Redesigning a nanobody against HypA

The target was the hydrogenase maturation factor HypA from Pseudomonadota: MHELSVARALLRQVERVARTHGVDAASGVVRRVNLRIGALSGIEPDLLARAFPEVARGSLAQGAVLSIEVVPVRVRCDDCGAESAVAANHLVCPVCASAHTHLVAGDELLLVSLDLEKANDV

The starting nanobody, numbered sequentially along its chain, was: DVQLVESGGGLVQAGGSLRVSCAASGRTDSINAMGWFRQAPGKEREFVAAISLLLDSTYYADSVKGRFTISRDSAKNTVYLQMNSLKPEDTAVYYCAAESTFLIGGFRREDEYDYWGQGTQVTVSS

Modelled complex:
């Protein structure tokens, strides 16, 4: 299942980001993991939210809340230049009906930020 | 902390094939995707292909679909671009890039890649 592999990669990124702010398992905890997930990412938010606690068990991210922003699909039309929200299964410009579009948002899984708590803040 | 080294470029006749490779070293456990971009003289650098190291999914520019294949070895620190049915318009410097910010997506946009190789020249003669 892709969600476990992605959850493990997310934990590695969470640990790396926390470390750059001086937080590791001995010095603090992660309270919130703020994610952006696009409709075309191939990742179901509910499945990731169930997988992440399993991989985070015993880590500084144990018990962290996943806060997920679901990102709509947006395209830019190569013919008329409009940028529009579109259905994930219909990447056609709604202004001019051109199929010559490219994605500008909606295919991502991105760690946006962490909410951290250092041990001496308690 | 990640270095990328391309190899395998060269001169090839139109219709021929060439395989380029990119070896990653350093802190490679943070890499989520690797890809290839190319820049012809006087043109903007453009996306060619990418592979997600998390999902093993592959992505191609329309101009190379069906002719180029991106792959990786079992060690997952090296990616390859097999280029078949080469055309003179494929002539470019081919750059390897690695992405560690996005877990998924963004593989087509060069500003979303964190690390870049120095490039390898591919020249296709008519």
């Amino acid at each position: 299942m892709h969600e476990l592999s992605v959850a493990r990669a997310l934990l590695r990124q969470v640990e790396r980001v926390a470390r750059t702010h001086g937080v590791d398992a001995a010095s603090g905890v992660v309270r919130r993991v703020n994610l952006r997930i696009g409709a075309l990412s191939g990742i179901e938010p509910d499945l990731l939210a169930r997988a992440f606690p399993e991989v985070a068990r015993g880590s500084l991210a144990q018990g962290a809340v996943l806060s997920i922003e679901v990102v709509p699909v947006r395209v830019r039309c190569d013919d008329c230049g409009a940028e529009s929200a579109v259905a994930a299964n219909h990447l056609v410009c709604p202004v001019c009906a051109s199929a010559h579009t490219h994605l500008v948002a909606g295919d991502e899984l991105l760690l946006v930020s962490l909410d951290l708590e250092k041990a001496n803040d308690v | 902390d990640v270095q990328l080294v391309e190899s395998g470029g060269g001169l090839v006749q139109a219709g021929g094939s060439l395989r380029v490779s990119c070896a990653a070293s350093g802190r490679t456990d943070s890499i989520n995707a690797m890809g290839w971009f190319r820049q012809a003289p006087g043109k903007e650098r453009e996306f060619v292909a990418a592979i997600s190291l998390l999902l093993d999914s592959t992505y191609y520019a329309d101009s190379v679909k069906g002719r180029f294949t991106i792959s990786r070895d079992s060690a997952k620190n090296t990616v390859y671009l097999q280029m078949n049915s080469l055309k003179p318009e494929d002539t470019a410097v081919y750059y390897c890039a690695a992405e560690s910010t996005f877990l998924i997506g963004g593989f087509r946009r060069e500003d979303e890649y964190d690390y870049w190789g120095q490039g390898t020249q591919v020249t296709v003669s008519s």

All structures and binding outcomes were computed, not measured in the laboratory.

The first trial compared S30R+L55G with the starting design, and binding was predicted to be far worse. Binder Ser30 in CDR1 had only grazed target Arg16, as Leu55 in CDR2 had grazed target Val6. The variant could not be placed reliably on HypA. Repulsion between arginines or loss of the leucine side chain may have contributed, but the two were not separated.

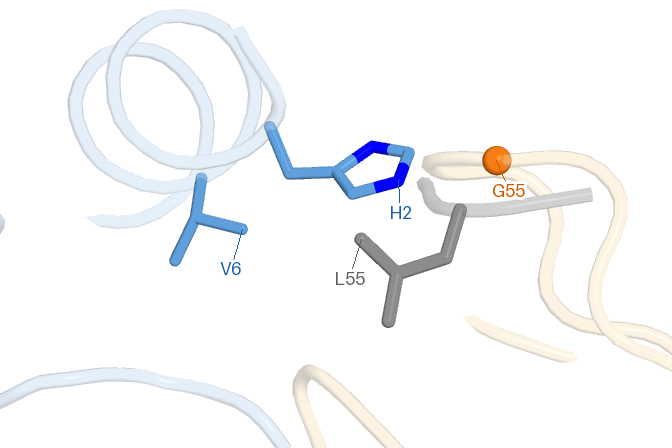
L55G laid onto the earlier pose near target His2 and Val6, with the old side chain gray, the new orange and target residues blue. In every panel, a dashed line is a polar contact in that particular model; the discussion ignores those that don't recur across predictions.

Versus the starting design, I104H was predicted to be the weaker binder. Ile104 in CDR3 had rested against target Ile43 and Leu109, with a hydrogen bond between its backbone and that of Leu109. Histidine gave no dependable pose, suggesting that a polar ring suited this hydrophobic patch poorly.

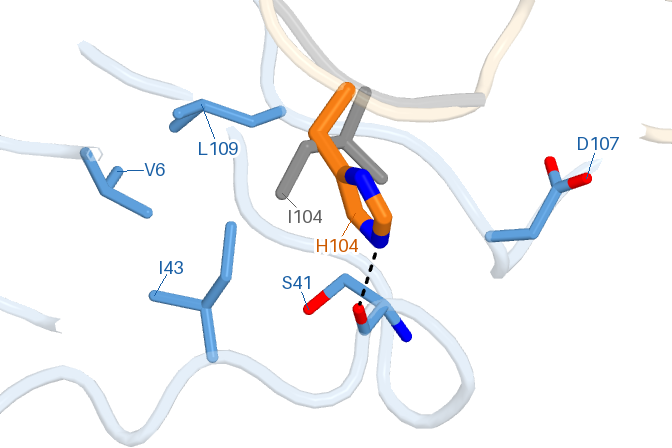
I104H with target Val6, Ile43 and Leu109.

For the same starting binder, R108Y+D111E+E112F greatly helped predicted binding, and this became the best design so far. None of the three original CDR3 residues had made lasting contact. The new Tyr108 lay against target Asp107 and hydrogen-bonded to it, while binder Glu111 and Phe112 remained unengaged. The backbones of binder Ser30 and Gly106 gained hydrogen bonds to target Arg16 and Asp107, respectively. Tyrosine, offering both a flat ring and a hydroxyl, was a plausible contributor, although it was not tested alone.

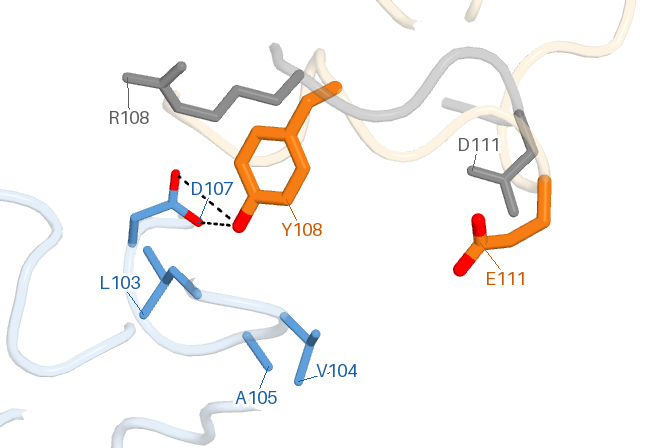
R108Y+D111E with target Leu103, Val104, Ala105 and Asp107.

The next mutation, I104P, left the modelled hold on HypA far looser than in this new best design. Binder Ile104 had contacted target Val6, Ile43 and Leu109, whereas the proline variant had no reliable placement. Proline lacks an amide hydrogen and restricts the backbone, so it probably disrupted pairing with the target strand at Leu109.

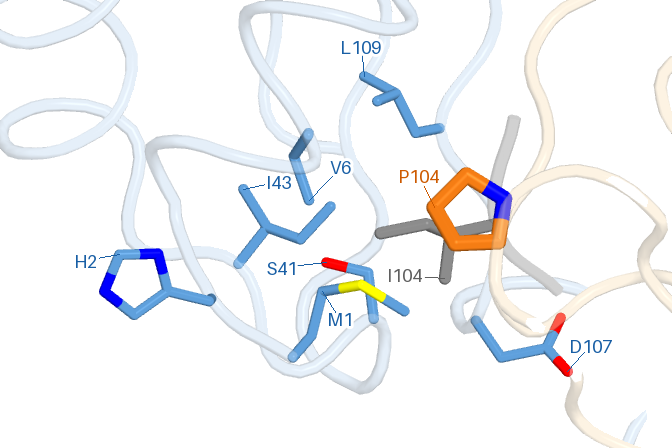
I104P with target Val6, Ile43 and Leu109.

When R109I was compared with the best design so far, its predicted binding was about equal, and it was not kept. Binder Arg109 had formed a salt bridge with target Glu108, while isoleucine leaned on target Ala105. Elsewhere, binder Phe102 gained contact with target Ala9 and Leu10, but hydrogen bonds to target Arg16 disappeared. New packing may have offset the lost polar interactions.

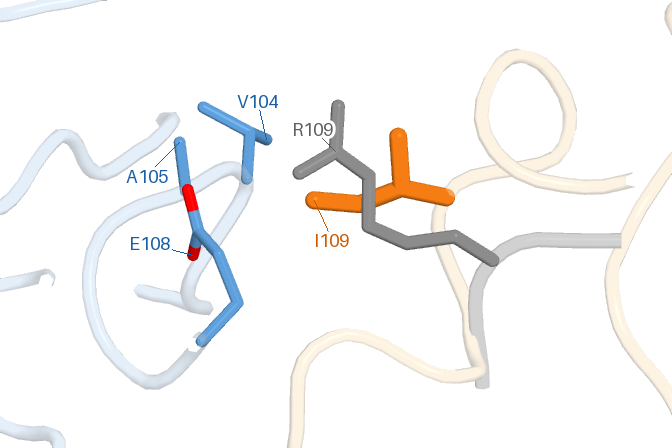
R109I with target Val104, Ala105 and Glu108.

The L55F variant was predicted to be the stronger binder and replaced the best design so far. Binder Leu55 had touched Ser5, Val6 and Ala9 of the target helix, whereas phenylalanine touched only Ala9. However, binder Asn32 and the Thr101 backbone gained hydrogen bonds to target Gln13, and binder Phe102 exchanged contact with target Glu108 for Ala9. The benefit may therefore have come from neighbouring loops settling differently against the helix.

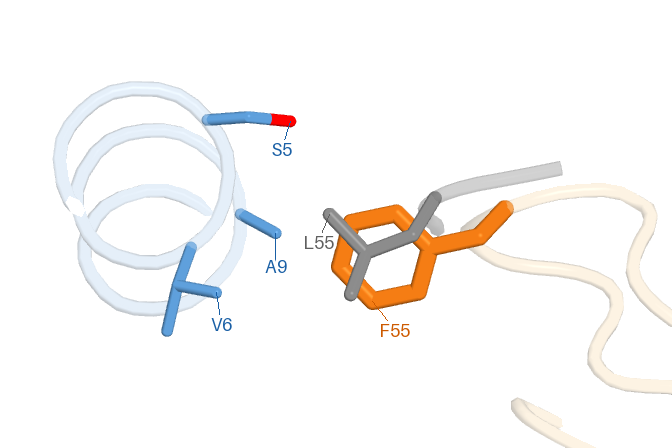
L55F with target Ser5, Val6 and Ala9.

In this improved binder, G106L+Y108V severely hindered predicted binding. Binder Tyr108 had covered target Leu103, Val104 and Asp107 and hydrogen-bonded to the aspartate, and the shorter valine kept none of these contacts. Binder Leu106 pressed against target Glu108, which glycine had only brushed, and the nanobody shifted its position. Losing the ring, crowding the loop or both could have been responsible.

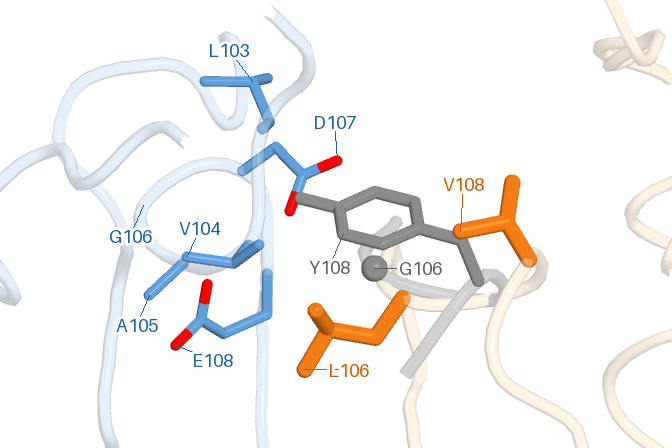
G106L+Y108V with target Leu103, Val104, Asp107 and Glu108.

With E99T+T101Q, the modelled hold became tighter, and both mutations were carried forward. Binder residue 99 made no persistent contact before or after. Binder Thr101 had hydrogen-bonded through its backbone to target Gln13, whereas Gln101 lay against target Leu110. Glutamine's longer side chain may have fitted better along the target strand, though an indirect effect of removing the charge at position 99 could not be excluded.

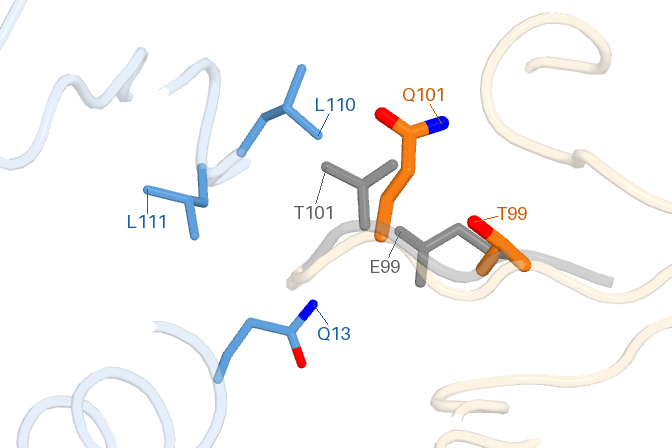
E99T+T101Q with target Gln13, Leu110 and Leu111.

S100F was assessed against this updated design, and its computed binding was roughly equivalent, so serine stayed. Both residues hydrogen-bonded to target Gln13 through the backbone. The added ring found no partner, consistent with a position whose main chain mattered more than its side chain.

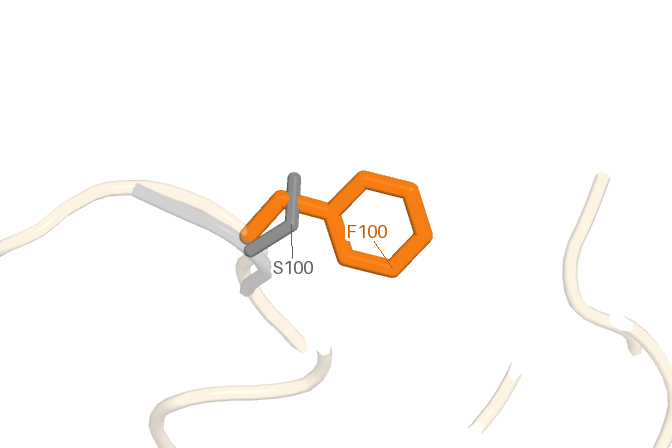
S100F, with no target residue near enough to be drawn.

Versus the best design so far, N32S+F102L was expected to be a far weaker binder. Binder Asn32 had hydrogen-bonded to target Gln13 and Arg16, but serine merely touched Gln13. Binder Phe102 had spanned Ala9, Leu10 and Gln13 on the target helix and Leu109 and Leu111 on the strand. Leucine preserved the backbone bond to target Leu111 but no longer packed against it or Ala9. Both replacements seemed to lack reach, although their separate costs were unknown.

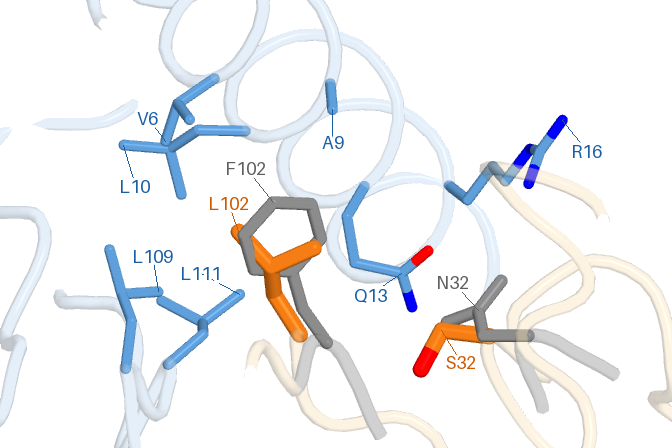
N32S+F102L with target Ala9, Leu10, Gln13, Arg16, Leu109 and Leu111.

Q101T+Y108R, which restored two starting residues, hindered predicted binding. Binder residue 101 still touched target Leu110. Binder Arg108 formed a salt bridge with target Asp107 and both packed against target Leu103 and hydrogen-bonded to its backbone, but it gave up tyrosine's packing on target Val104 and Asp107. A complementary charge thus did not guarantee improvement. The ring may have suited this surface better, or losing Gln101 may have mattered.

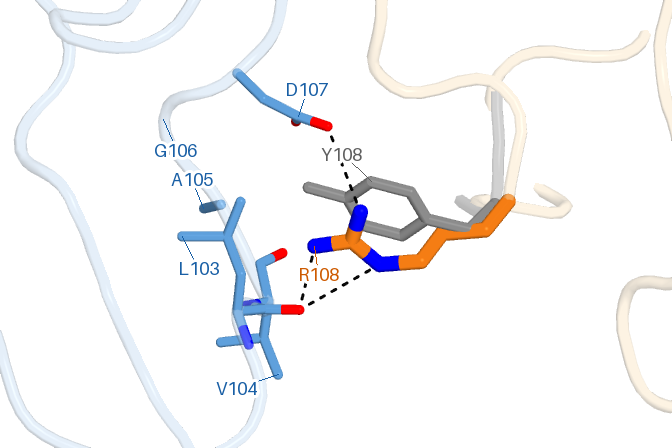
Y108R with target Leu103, Val104 and Asp107.

The effect of D29T+I104V+G106L was a much looser modelled hold. Binder Thr29 gained a backbone hydrogen bond to target Arg16. The smaller Val104 kept its backbone bond to target Leu109 and packed there, but lost isoleucine's contacts with target Val6 and Ile43. Binder Leu106 again met target Glu108, whose salbridge partner, binder Arg109, no longer paired with it. An underfilled hydrophobic patch and a crowded loop were both plausible causes.

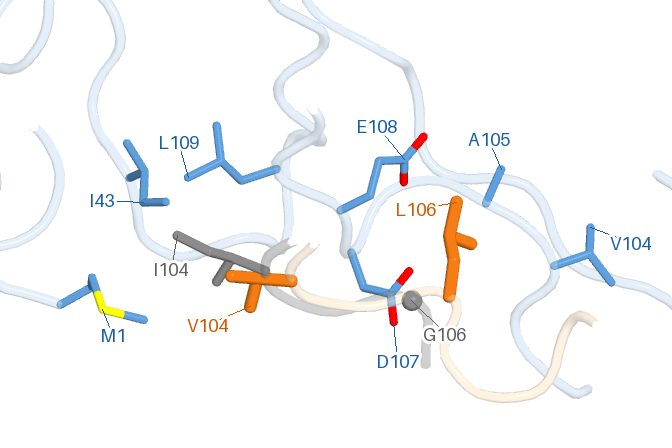
I104V+G106L with target Ile43, Asp107, Glu108 and Leu109.

N32A+F55L+R109K was compared with the best design so far, and its binding was predicted to be far worse. Binder Ala32 lost the hydrogen bonds to target Gln13 and Arg16, and binder Leu55 lost the contact with target Ala9. Binder Lys109 kept a positive charge but only skimmed target Ala105 and Glu108, where arginine had provided packing and a salt bridge. All three loops gave up contacts, so no single mutation could be blamed.

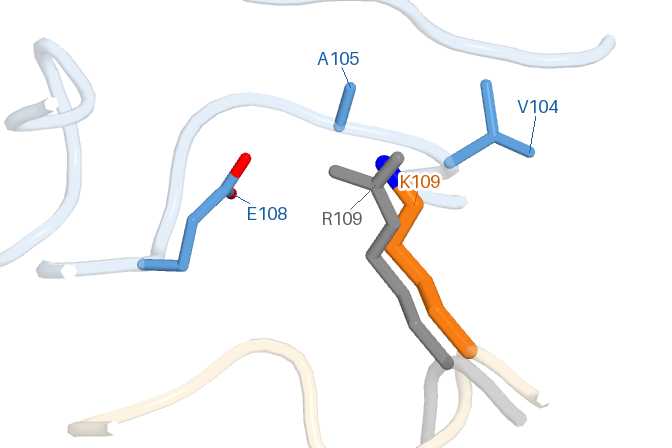
R109K with target Val104, Ala105 and Glu108.

Against the same design, S30N+I104F+Y108E was predicted to be the weaker binder. Binder residue 30 remained marginal beside target Arg16, and Phe104 retained isoleucine's contacts with target Val6, Ile43 and Leu109. Binder Glu108, however, replaced tyrosine's packing and hydrogen bond with a negative charge beside target Asp107. That exchange offered the simplest explanation, without establishing that phenylalanine at position 104 was harmless.

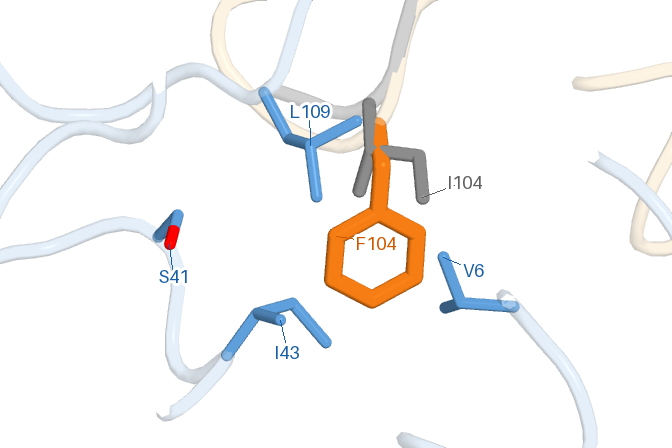
I104F with target Val6, Ile43 and Leu109.

For this binder, R109P hindered predicted binding. Binder Arg109 had touched target Ala105 and paired with target Glu108. Proline held neither, and binder Phe112 also lost its contact with target Glu108. Since isoleucine had been tolerated in an earlier design, lost packing or a constrained backbone seemed a likelier cause than lost charge alone.

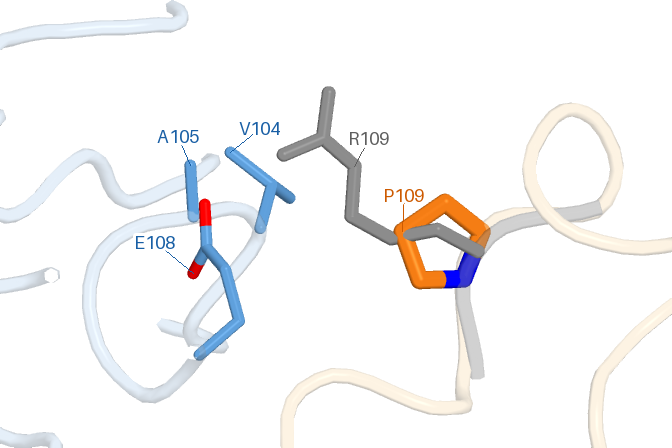
R109P with target Val104, Ala105 and Glu108.

G106R made the modelled hold far looser than that of the best design so far. Glycine had scarcely met the target, while arginine contacted target Leu103 and formed a salt bridge with target Asp107. Yet binder Tyr108 lost its packing on target Val104 and Asp107, and binder Ile104 traded target Ile43 for Leu109. Together with the leucine variants, this suggested that glycine's small size or flexibility let its neighbours sit properly.

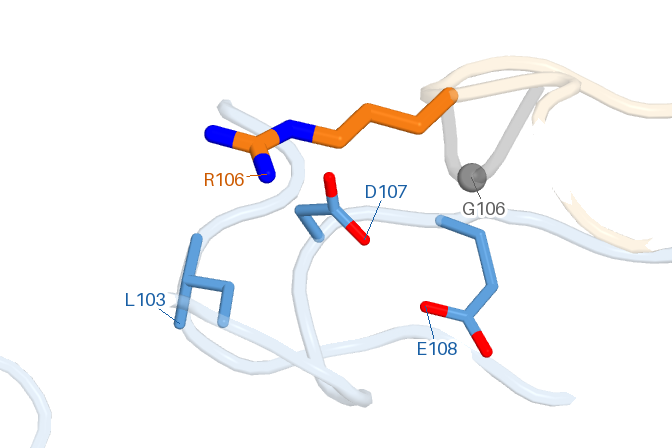
G106R with target Leu103, Asp107 and Glu108.

The best design overall carried L55F+E99T+T101Q+R108Y+D111E+E112F. Its interface was modelled with confidence, and it was predicted to bind far better than the starting nanobody.

Its sequence was: DVQLVESGGGLVQAGGSLRVSCAASGRTDSINAMGWFRQAPGKEREFVAAISLLFDSTYYADSVKGRFTISRDSAKNTVYLQMNSLKPEDTAVYYCAATSQFLIGGFYREEFYDYWGQGTQVTVSS

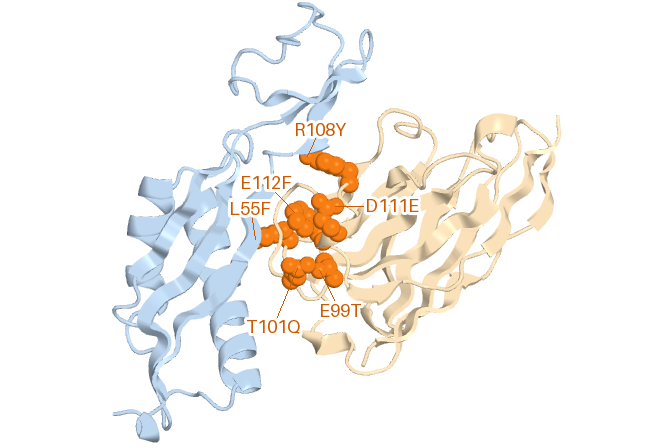
The whole final complex, with the target pale blue, the binder pale orange and side chains that differ from the start as orange spheres.

The predictions favored a binder whose CDR3 paired its backbone with target Leu109 and Leu111 while covering the adjoining hydrophobic surface. In the binder, this meant a large aromatic Phe102 spanning helix and strand, and a nonpolar Ile104 against target Val6 and Ile43. Further along the loop, they favored glycine at 106, tyrosine at 108 against target Val104 and Asp107, and a side chain at 109 able to reach target Ala105 or Glu108. Binder Asn32 supplied hydrogen bonds to target Gln13 and Arg16, Phe55 set a ring against target Ala9, and Gln101 met target Leu110. The preferences at binder positions 32, 101, 102 and 108 rested only on combined mutations.

The predictions disfavored proline at binder positions 104 and 109, histidine at 104 and bulk at 106. Less certainly, they also disfavored shorter side chains at 32 and 102 and a negative charge facing target Asp107. A new salt bridge brought no predicted gain when it came at the expense of established packing.